# Design review: an antibody Fv against a phage antirepressor KilAC domain-containing protein

The target is a phage antirepressor KilAC domain-containing protein from Pseudomonadota.

Target sequence: FVDRYCTASGSMSFRQVAKLLKAKEPDLRLFLLENDIMYRLGGTMTPRHQHIDAGRFEVKTGTSVTSNHAFSQARFTAKGVRWIGGLWAEHISRGQVA

Starting Fv, numbered sequentially along each chain: VH: EVQLQQSGPELVKPGASVKISCKASGYDFYRYKIHWVKQSHGKSLEWVGYTNAFIGSPGYNQKFKSKATLTLDNSSRTAYMELRSLTSEDSAVYYCVRQDRDILTRLWDYWGQGTTLTVSS VL: DIKMTQSPSSMYASLGERVTITCKASQGINSYLSWFQQKPGKSPKTLIYRASNLLDGVPSRFSGSGSGQDYSLTISSLEYEDMGIYYCLQTLQYPYTFGAGTKLELK

Backbone model:
Amino acid sequence: FVDRYCTASGSMSFRQVAKLLKAKEPDLRLFLLENDIMYRLGGTMTPRHQHIDAGRFEVKTGTSVTSNHAFSQARFTAKGVRWIGGLWAEHISRGQVA
Amino acid sequence: EVQLQQSGPELVKPGASVKISCKASGYDFYRYKIHWVKQSHGKSLEWVGYTNAFIGSPGYNQKFKSKATLTLDNSSRTAYMELRSLTSEDSAVYYCVRQDRDILTRLWDYWGQGTTLTVSS
Amino acid sequence: DIKMTQSPSSMYASLGERVTITCKASQGINSYLSWFQQKPGKSPKTLIYRASNLLDGVPSRFSGSGSGQDYSLTISSLEYEDMGIYYCLQTLQYPYTFGAGTKLELK
Repeated sequence: FVDRYCTASGSMSFRQVAKLLKAKEPDLRLFLLENDIMYRLGGTMTPRHQHIDAGRFEVKTGTSVTSNHAFSQARFTAKGVRWIGGLWAEHISRGQVA
Repeated sequence: EVQLQQSGPELVKPGASVKISCKASGYDFYRYKIHWVKQSHGKSLEWVGYTNAFIGSPGYNQKFKSKATLTLDNSSRTAYMELRSLTSEDSAVYYCVRQDRDILTRLWDYWGQGTTLTVSS
Repeated sequence: DIKMTQSPSSMYASLGERVTITCKASQGINSYLSWFQQKPGKSPKTLIYRASNLLDGVPSRFSGSGSGQDYSLTISSLEYEDMGIYYCLQTLQYPYTFGAGTKLELK
């Protein structure tokens, strides 16, 4: 079912993943930070290198139309979405036990 | 009581591999990371990398990425560090240490006793 | 990588003396700094985390301070058992990096 939401050519933004998982964005963000999946680089949520190497994220770059400054944005690959989904389900299950 | 019990000292020849273990007890293994630290010449400390029992993925200091492989066995609550293609520069004491997942503290509170590796040419 | 410059590399001090050891980071580390003590033949022992928080069971004569790039460990009144090597570690970002250590010897 994760494959149905992730096309072979597509990736998902953080907000799209939060929506898919029915997660509140602040809760998902803390989860990603606490588990060394992502970190903040200058305020920007950035995937840790080992997870990029594992094919779980890709980083898109571009120029902001409004500010005309370069930016980069992490996106979740299909592999990444399946991985995060499984971990998030486990996370929710453990939190309900506490 | 929290304990990190490491495997015993190793004396090995150059070119060989070694696997050092760190068995955890007395706490919820899934709530903590295990970090590995190399101490050379009885003083110089270097961070090797970590394992996270919850997500299963290791992270490495790039300096050690081609030297070390960090793994876990959740059923035995044991972390492993395999060092490959050993040279005399790998001779050191290696420690495992526990870290809480809390991003606001990042506390290293319990250390293993250390494992001495001697690579004899 | 964040470089940690620890000073001094070694020192002699008398019992009862106030001792201060410093670490300077090559960039701001937002108080993600820990202090460890290591006695000969033993594992390091954590004294302080997050720059100023004393670990339970550590004597109150130990204190940590600092912010940004500049951090200090202070022993208010040196005791014989305080001999050993002291290290700082930044935990702001990977790779985590240590200071080179300060050997504290009794005068």

Every structure and binding effect described here is a computational prediction, not a measurement.

## 1. VH p.Arg101Lys

Set against the starting Fv, VH p.Arg101Lys shows far inferior predicted binding. Arg101, in CDR-H3, hydrogen-bonds to target Asn35 and rests against it, whereas the lysine design cannot be placed reliably on the target. Charge is conserved, so in this loop context arginine's broad, flat guanidinium group may matter.

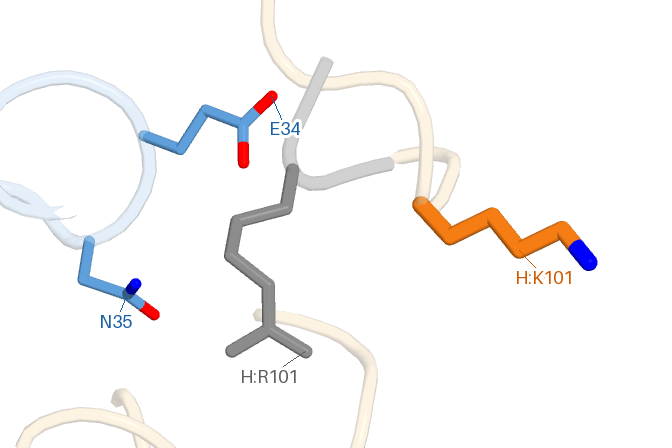
VH p.Arg101Lys overlaid on the earlier pose near target Glu34 and Asn35, with the old side chain gray, the new one orange and target residues blue. Throughout, dashed lines are the polar contacts of just the one model drawn; the text follows the consensus of the predictions, so the two can differ.

## 2. VH p.Tyr30Gln

With VH p.Tyr30Gln, binding is expected to decrease sharply relative to the running best. Tyr30, in CDR-H1, lies against target Arg94, and no dependable complex emerges with glutamine. A shorter, neutral amide may offer too little to replace the ring's packing.

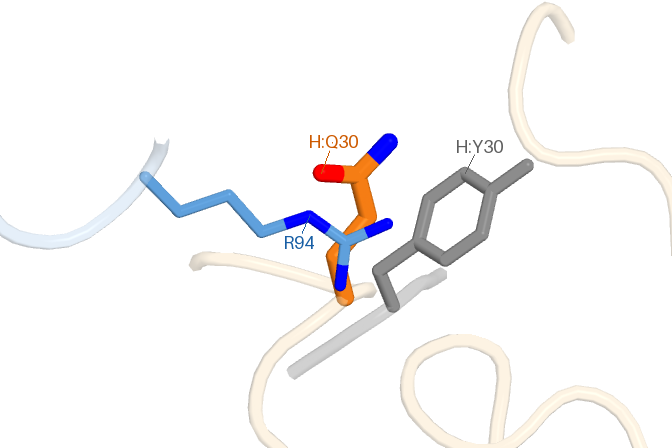
VH p.Tyr30Gln beside target Arg94.

## 3. VH p.Ile103Glu

Modelling suggests that VH p.Ile103Glu hinders recognition of the target. Ile103, in CDR-H3, nestles against target Leu33 and Glu34; the variant's binding mode is uncertain. A carboxylate probably suits neither a hydrophobic leucine nor another acid.

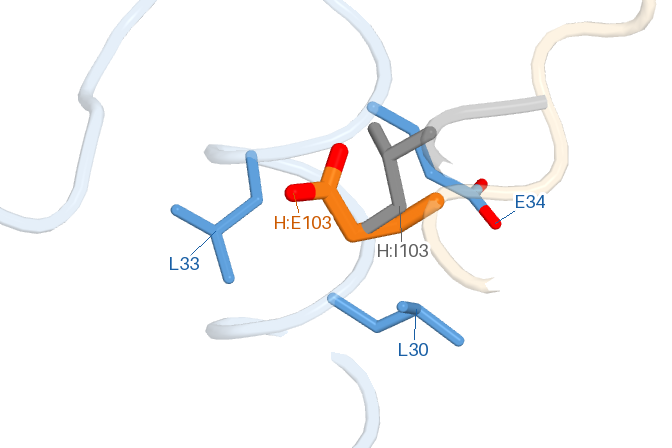
VH p.Ile103Glu with target Leu30, Leu33 and Glu34.

## 4. VH p.Pro58Ala

The binder with VH p.Pro58Ala is a stronger predicted hit than the running best. Pro58, in CDR-H2, only grazes target Gln50, while Ala58 hydrogen-bonds to it through the backbone. Removing proline's ring may let the loop settle more comfortably. This design becomes the running best.

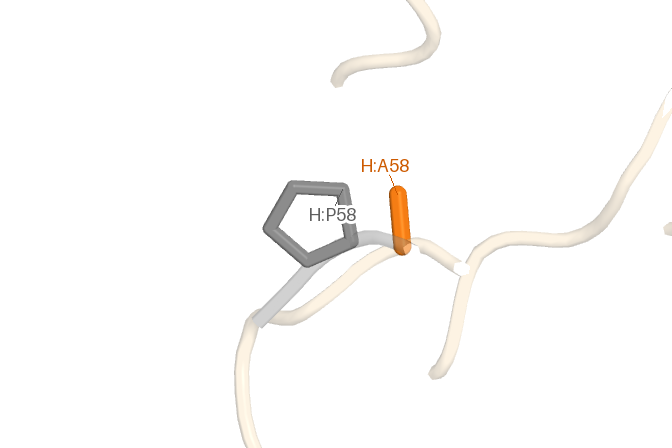
VH p.Pro58Ala, with no target residue near enough to be drawn.

## 5. VH p.Tyr30Lys/p.Ile55Thr/p.Asp100Arg

Should the binder carry VH p.Tyr30Lys/p.Ile55Thr/p.Asp100Arg, its affinity is predicted to rise greatly. Lys30 keeps tyrosine's contact with target Arg94 and adds a salt bridge to target Glu90. Thr55, smaller and more polar than isoleucine, still meets target Asn35, Trp83 and Leu87 but gives up Ile37. Neither residue at VH position 100 engages the target steadily. No mutation can be credited alone, and all three are carried forward.

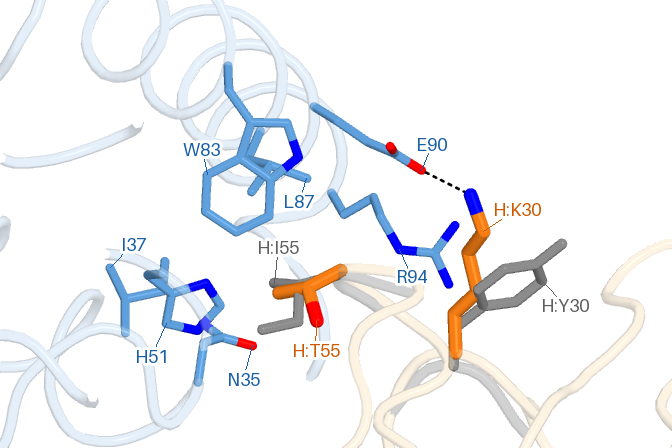
VH p.Tyr30Lys/p.Ile55Thr among target Asn35, Ile37, Trp83, Leu87, Glu90 and Arg94.

## 6. VH p.Gly56Asn/p.Gln99Gly/p.Arg101Lys

VH p.Gly56Asn/p.Gln99Gly/p.Arg101Lys is annotated as affinity-enhancing in the prediction. VH positions 56 and 99 make no lasting target contact before or after. Lys101 retains the hydrogen bond to target Asn35, while its packing shifts to Glu34. Elsewhere, VH Thr55 reaches target Ile37, and VH Ile103 gains a backbone hydrogen bond to target Glu34.

The same lysine fares badly in design 1, so its effect depends on context, perhaps through loop shapes altered by the other mutations. This design becomes the running best.

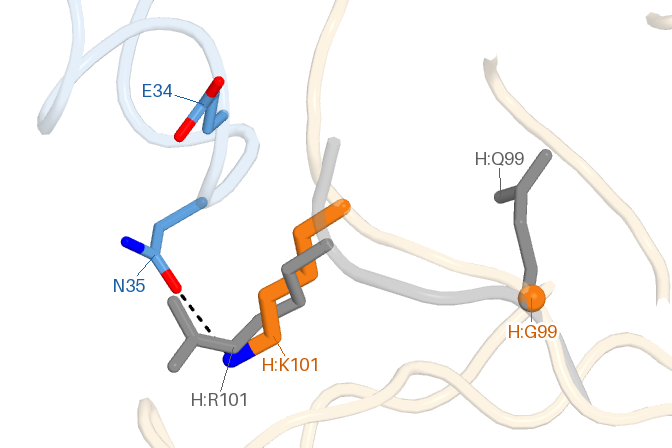
VH p.Gln99Gly/p.Arg101Lys near target Glu34 and Asn35.

## 7. VH p.Asp28Trp/p.Phe54Val/p.Asp102His

Compared with the running best, VH p.Asp28Trp/p.Phe54Val/p.Asp102His has far inferior computed binding. Trp28 trades a salt bridge to target Arg94 for a glancing contact. Phe54 spans target Phe31, Leu87, Glu90 and His91, whereas valine reaches only Phe31 and Asn35. VH position 102 stays at the fringe of target Glu34, and other binder contacts with target Glu34, Asn35 and Asp36 disappear. The missing salt bridge and aromatic ring are both plausible causes.

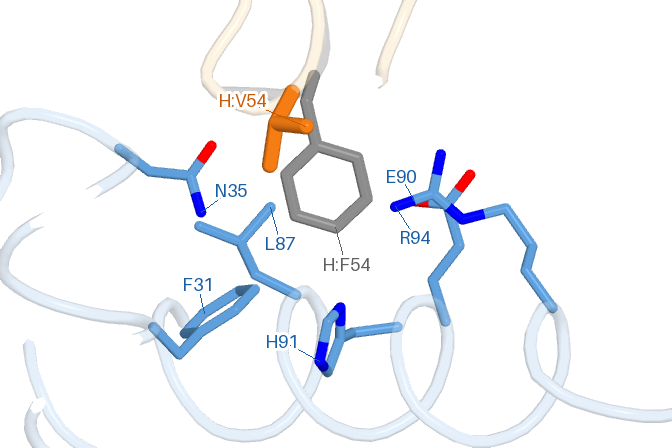
VH p.Phe54Val with target Phe31, Asn35, Leu87, Glu90 and His91.

## 8. VH p.Asp28Phe/p.Lys30Arg/VL p.Tyr94Leu

Once VH p.Asp28Phe/p.Lys30Arg/VL p.Tyr94Leu is introduced, binding is expected to drop far below the running best. Phe28 loses the salt bridge to target Arg94, although Arg30 preserves the one to target Glu90. VL Leu94 still leans on target Arg48 but loses tyrosine's packing and hydrogen bond with Asp36. Nearby VH contacts also rearrange. Replacing polar partners with hydrocarbon probably contributes, though no mutation is isolated.

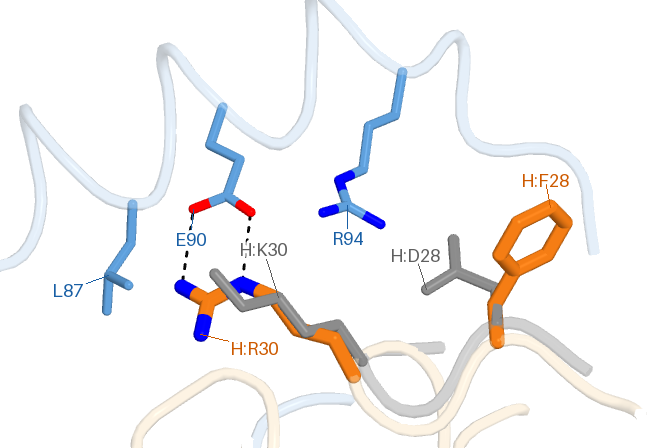
VH p.Asp28Phe/p.Lys30Arg near target Leu87, Glu90 and Arg94.

## 9. VH p.Lys30Tyr

Modelling suggests that VH p.Lys30Tyr leaves recognition about unchanged. Tyrosine keeps the packing against target Arg94, losing both the salt bridge to target Glu90 and the close approach of like charges at Arg94. These effects may cancel, a reminder that a salt bridge need not be a net gain. The running best keeps Lys30.

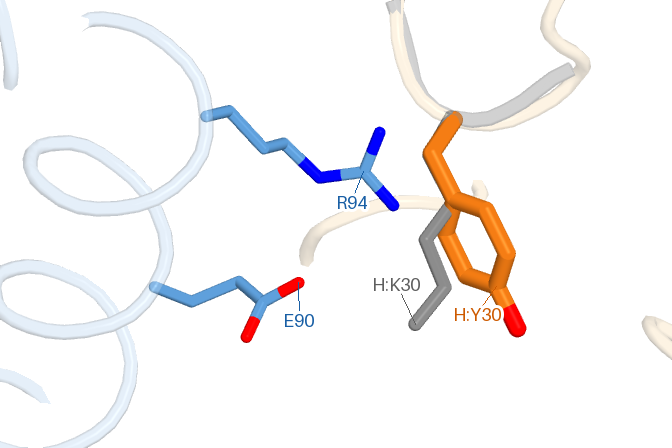
VH p.Lys30Tyr with target Glu90 and Arg94.

## 10. VH p.Lys30Tyr/p.Lys101Ser/p.Asp102Asn

The binder with VH p.Lys30Tyr/p.Lys101Ser/p.Asp102Asn is a weaker predicted hit than the running best. Tyr30 lies against target Glu90 and Arg94, without the salt bridge. Ser101 still contacts target Glu34 but loses the hydrogen bond to Asn35. Asn102 merely brushes the target, and VH Thr55 parts from target Ile37. Since the tyrosine is about neutral alone, suspicion falls on the CDR-H3 pair, particularly serine's short reach.

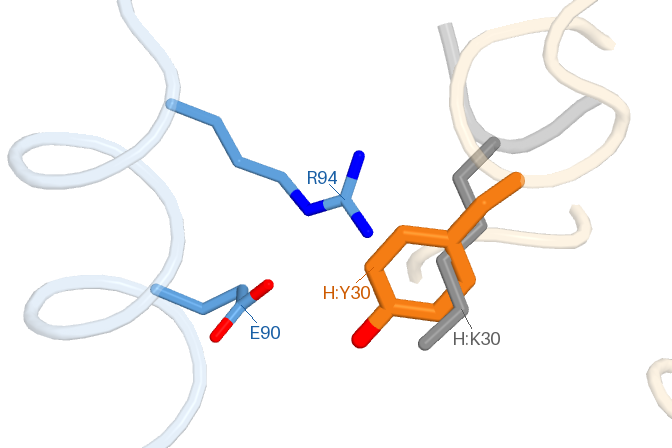
VH p.Lys30Tyr beside target Glu90 and Arg94.

## 11. VH p.Lys33Thr/p.Asn52Ile/VL p.Tyr94Ile

Should the binder carry VH p.Lys33Thr/p.Asn52Ile/VL p.Tyr94Ile, its affinity is predicted to fall steeply. Thr33 loses lysine's salt bridge to target Asp36 and its hydrogen bond to the Glu34 backbone. Ile52 offers only packing where asparagine hydrogen-bonds to the backbone and side chain of target Asn35. VL Ile94 keeps target Arg48 but releases Asp36.

New contacts, from VH Tyr50 to target Asp36 and VH Phe54 to target Asn35, apparently cannot replace this polar network.

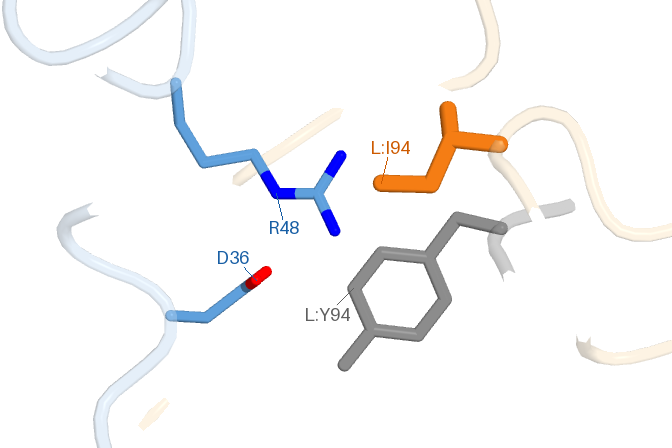
VL p.Tyr94Ile with target Asp36 and Arg48.

## 12. VH p.Lys33Met/p.Tyr50Thr/p.Thr55Met

The prediction marks VH p.Lys33Met/p.Tyr50Thr/p.Thr55Met as strongly affinity-lowering. No trustworthy arrangement emerges, so only the old contacts offer clues. Uncharged Met33 cannot form a salt bridge with target Asp36. Thr50 is probably too short to copy tyrosine, which both rests on target Asp36 and hydrogen-bonds to Gln50. Met55 may crowd threonine's site beside target Trp83 and Leu87. Their separate effects are unknown.

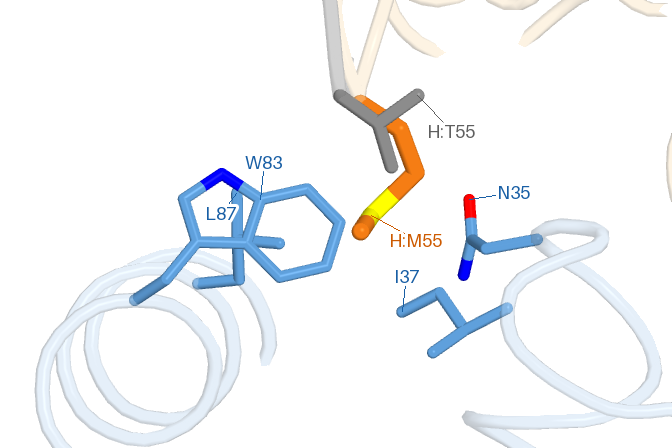
VH p.Thr55Met overlaid on the earlier pose, with target Asn35, Ile37, Trp83 and Leu87.

## 13. VH p.Lys33Tyr/p.Phe54Tyr/VL p.Tyr94Arg

Set against the running best, VH p.Lys33Tyr/p.Phe54Tyr/VL p.Tyr94Arg is far inferior in modelled binding. Its placement on the target is unresolved. Tyr33 removes the charge paired with target Asp36, and Tyr54 adds a hydroxyl to a ring that sits against hydrophobic target Phe31 and Leu87. VL Arg94 could pair with target Asp36 but may be repelled by target Arg48, both of which tyrosine contacts. Any of these could contribute.

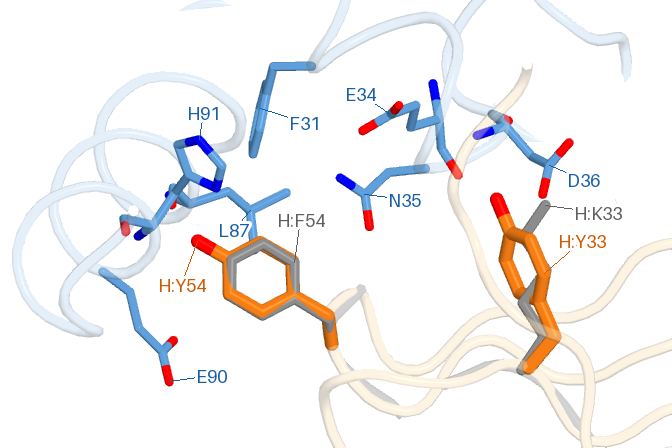
VH p.Lys33Tyr/p.Phe54Tyr overlaid on the earlier pose, with target Phe31, Glu34, Asp36, Leu87, Glu90 and His91.

## 14. VH p.Gly59Ser

With VH p.Gly59Ser, binding is expected to decrease greatly relative to the running best. Both residues only skim target Gln50, so direct contact does not explain the result. Elsewhere, VH Lys33 and Ile103 lose hydrogen bonds to target Glu34, and VH Ala58 loses its bond to target Gln50, although VH Tyr50 and Phe54 gain contacts. Glycine may permit a backbone shape or close fit that serine disturbs.

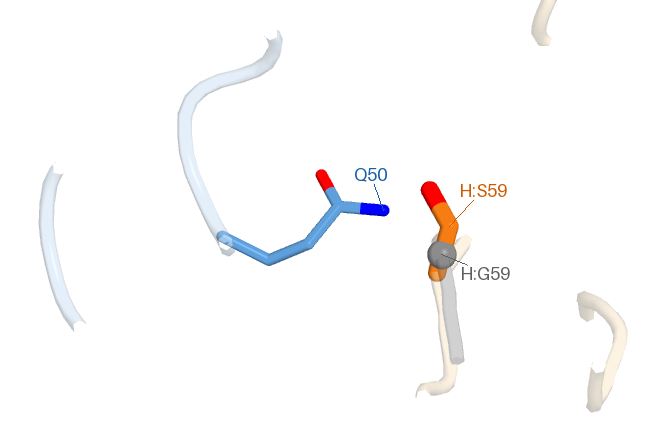
VH p.Gly59Ser beside target Gln50.

## 15. VH p.Asn52Leu/p.Thr55Trp/p.Ser57Phe

Modelling suggests that VH p.Asn52Leu/p.Thr55Trp/p.Ser57Phe severely hinders recognition. The design has no well-defined bound position. Leu52 cannot reproduce asparagine's side-chain hydrogen bonding to target Asn35. Large rings replace Thr55, already against target Trp83 and Leu87, and Ser57, which scarcely reaches target His51. Lost polarity and an overfilled CDR-H2 surface are both possible explanations.

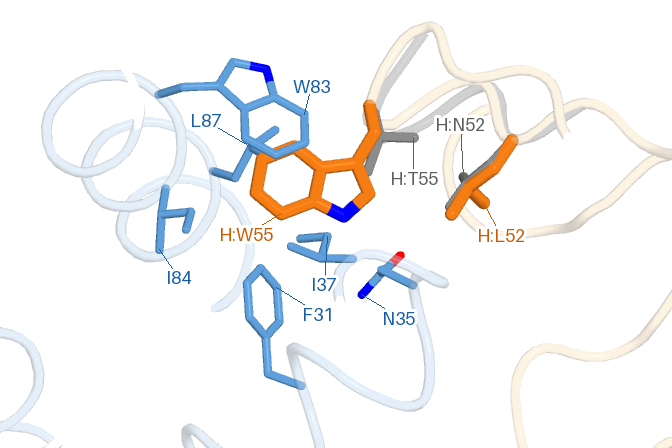
VH p.Asn52Leu/p.Thr55Trp overlaid on the earlier pose, with target Phe31, Asn35, Ile37, Trp83 and Leu87.

## 16. VH p.Lys30Thr/p.Thr55Ile/p.Ala58Pro

The binder with VH p.Lys30Thr/p.Thr55Ile/p.Ala58Pro is a weaker computed hit than the running best. Thr30 exchanges the salt bridge to target Glu90 for a hydrogen bond to Arg94, and Ile55 loses target Trp83. Pro58 keeps the backbone hydrogen bond to target Gln50, so that bond does not require alanine.

VH Lys33, Asn52 and Ile103 lose hydrogen bonds along target Glu34 and Asn35, while VH Asp102 approaches the like-charged Glu34. The cost may lie in how the whole interface is seated.

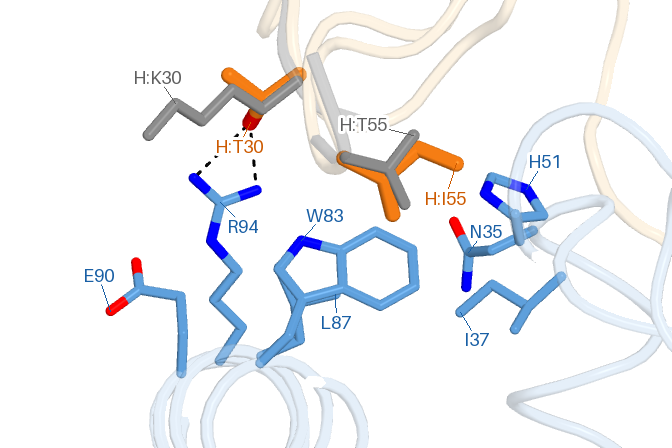
VH p.Lys30Thr/p.Thr55Ile among target Asn35, Ile37, Trp83, Leu87, Glu90 and Arg94.

## 17. VH p.Lys101Gly

Should the binder carry VH p.Lys101Gly, its affinity is predicted to fall. Glycine loses the hydrogen bond to target Asn35 and retains only faint contact with Glu34. VH Ile103 also stops packing against that glutamate, though VH Phe54 picks up target Asn35. This isolated mutation suggests that a long donor side chain is useful here, in agreement with design 10.

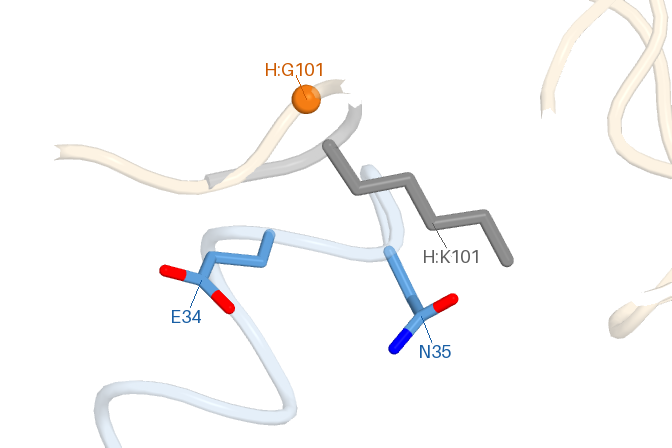
VH p.Lys101Gly near target Glu34 and Asn35.

## The overall best

Design 6 is the overall best, with a confidently modelled interface and far better predicted binding than the starting Fv. It carries VH p.Tyr30Lys/p.Ile55Thr/p.Gly56Asn/p.Pro58Ala/p.Gln99Gly/p.Asp100Arg/p.Arg101Lys, with VL unchanged.

Final sequence: VH: EVQLQQSGPELVKPGASVKISCKASGYDFKRYKIHWVKQSHGKSLEWVGYTNAFTNSAGYNQKFKSKATLTLDNSSRTAYMELRSLTSEDSAVYYCVRGRKDILTRLWDYWGQGTTLTVSS VL: DIKMTQSPSSMYASLGERVTITCKASQGINSYLSWFQQKPGKSPKTLIYRASNLLDGVPSRFSGSGSGQDYSLTISSLEYEDMGIYYCLQTLQYPYTFGAGTKLELK

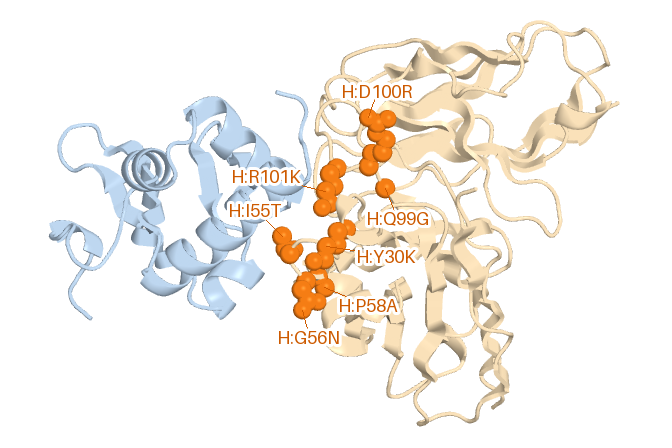
The final complex, with the target pale blue, the binder pale orange and side chains that differ from the start as orange spheres.

## What this target wants from a binder

The predictions favor polar partners for target Glu34, Asn35 and Asp36: a positive charge at VH Lys33, an amide at VH Asn52, and hydrogen-bonding aromatics at VH Tyr50 and VL Tyr94. Against the target's helices, they favor a nonpolar ring at VH Phe54, a compact residue at VH Thr55, and an acid at VH Asp28 facing target Arg94. These preferences come from combined mutations, so each is an inference.

Single mutations give firmer support to hydrophobic VH Ile103, alanine over proline at VH position 58, and glycine at VH position 59. VH position 101 favors a long, basic donor, with lysine's success depending on its surroundings. At VH position 30, lysine and tyrosine both pack against target Arg94 and serve about equally.

The predictions argue against an acid at VH position 103, glutamine at VH position 30, added bulk across CDR-H2, and hydrophobic replacements in the polar network. Even residues with little direct contact deserve caution, as VH Gly59 shows.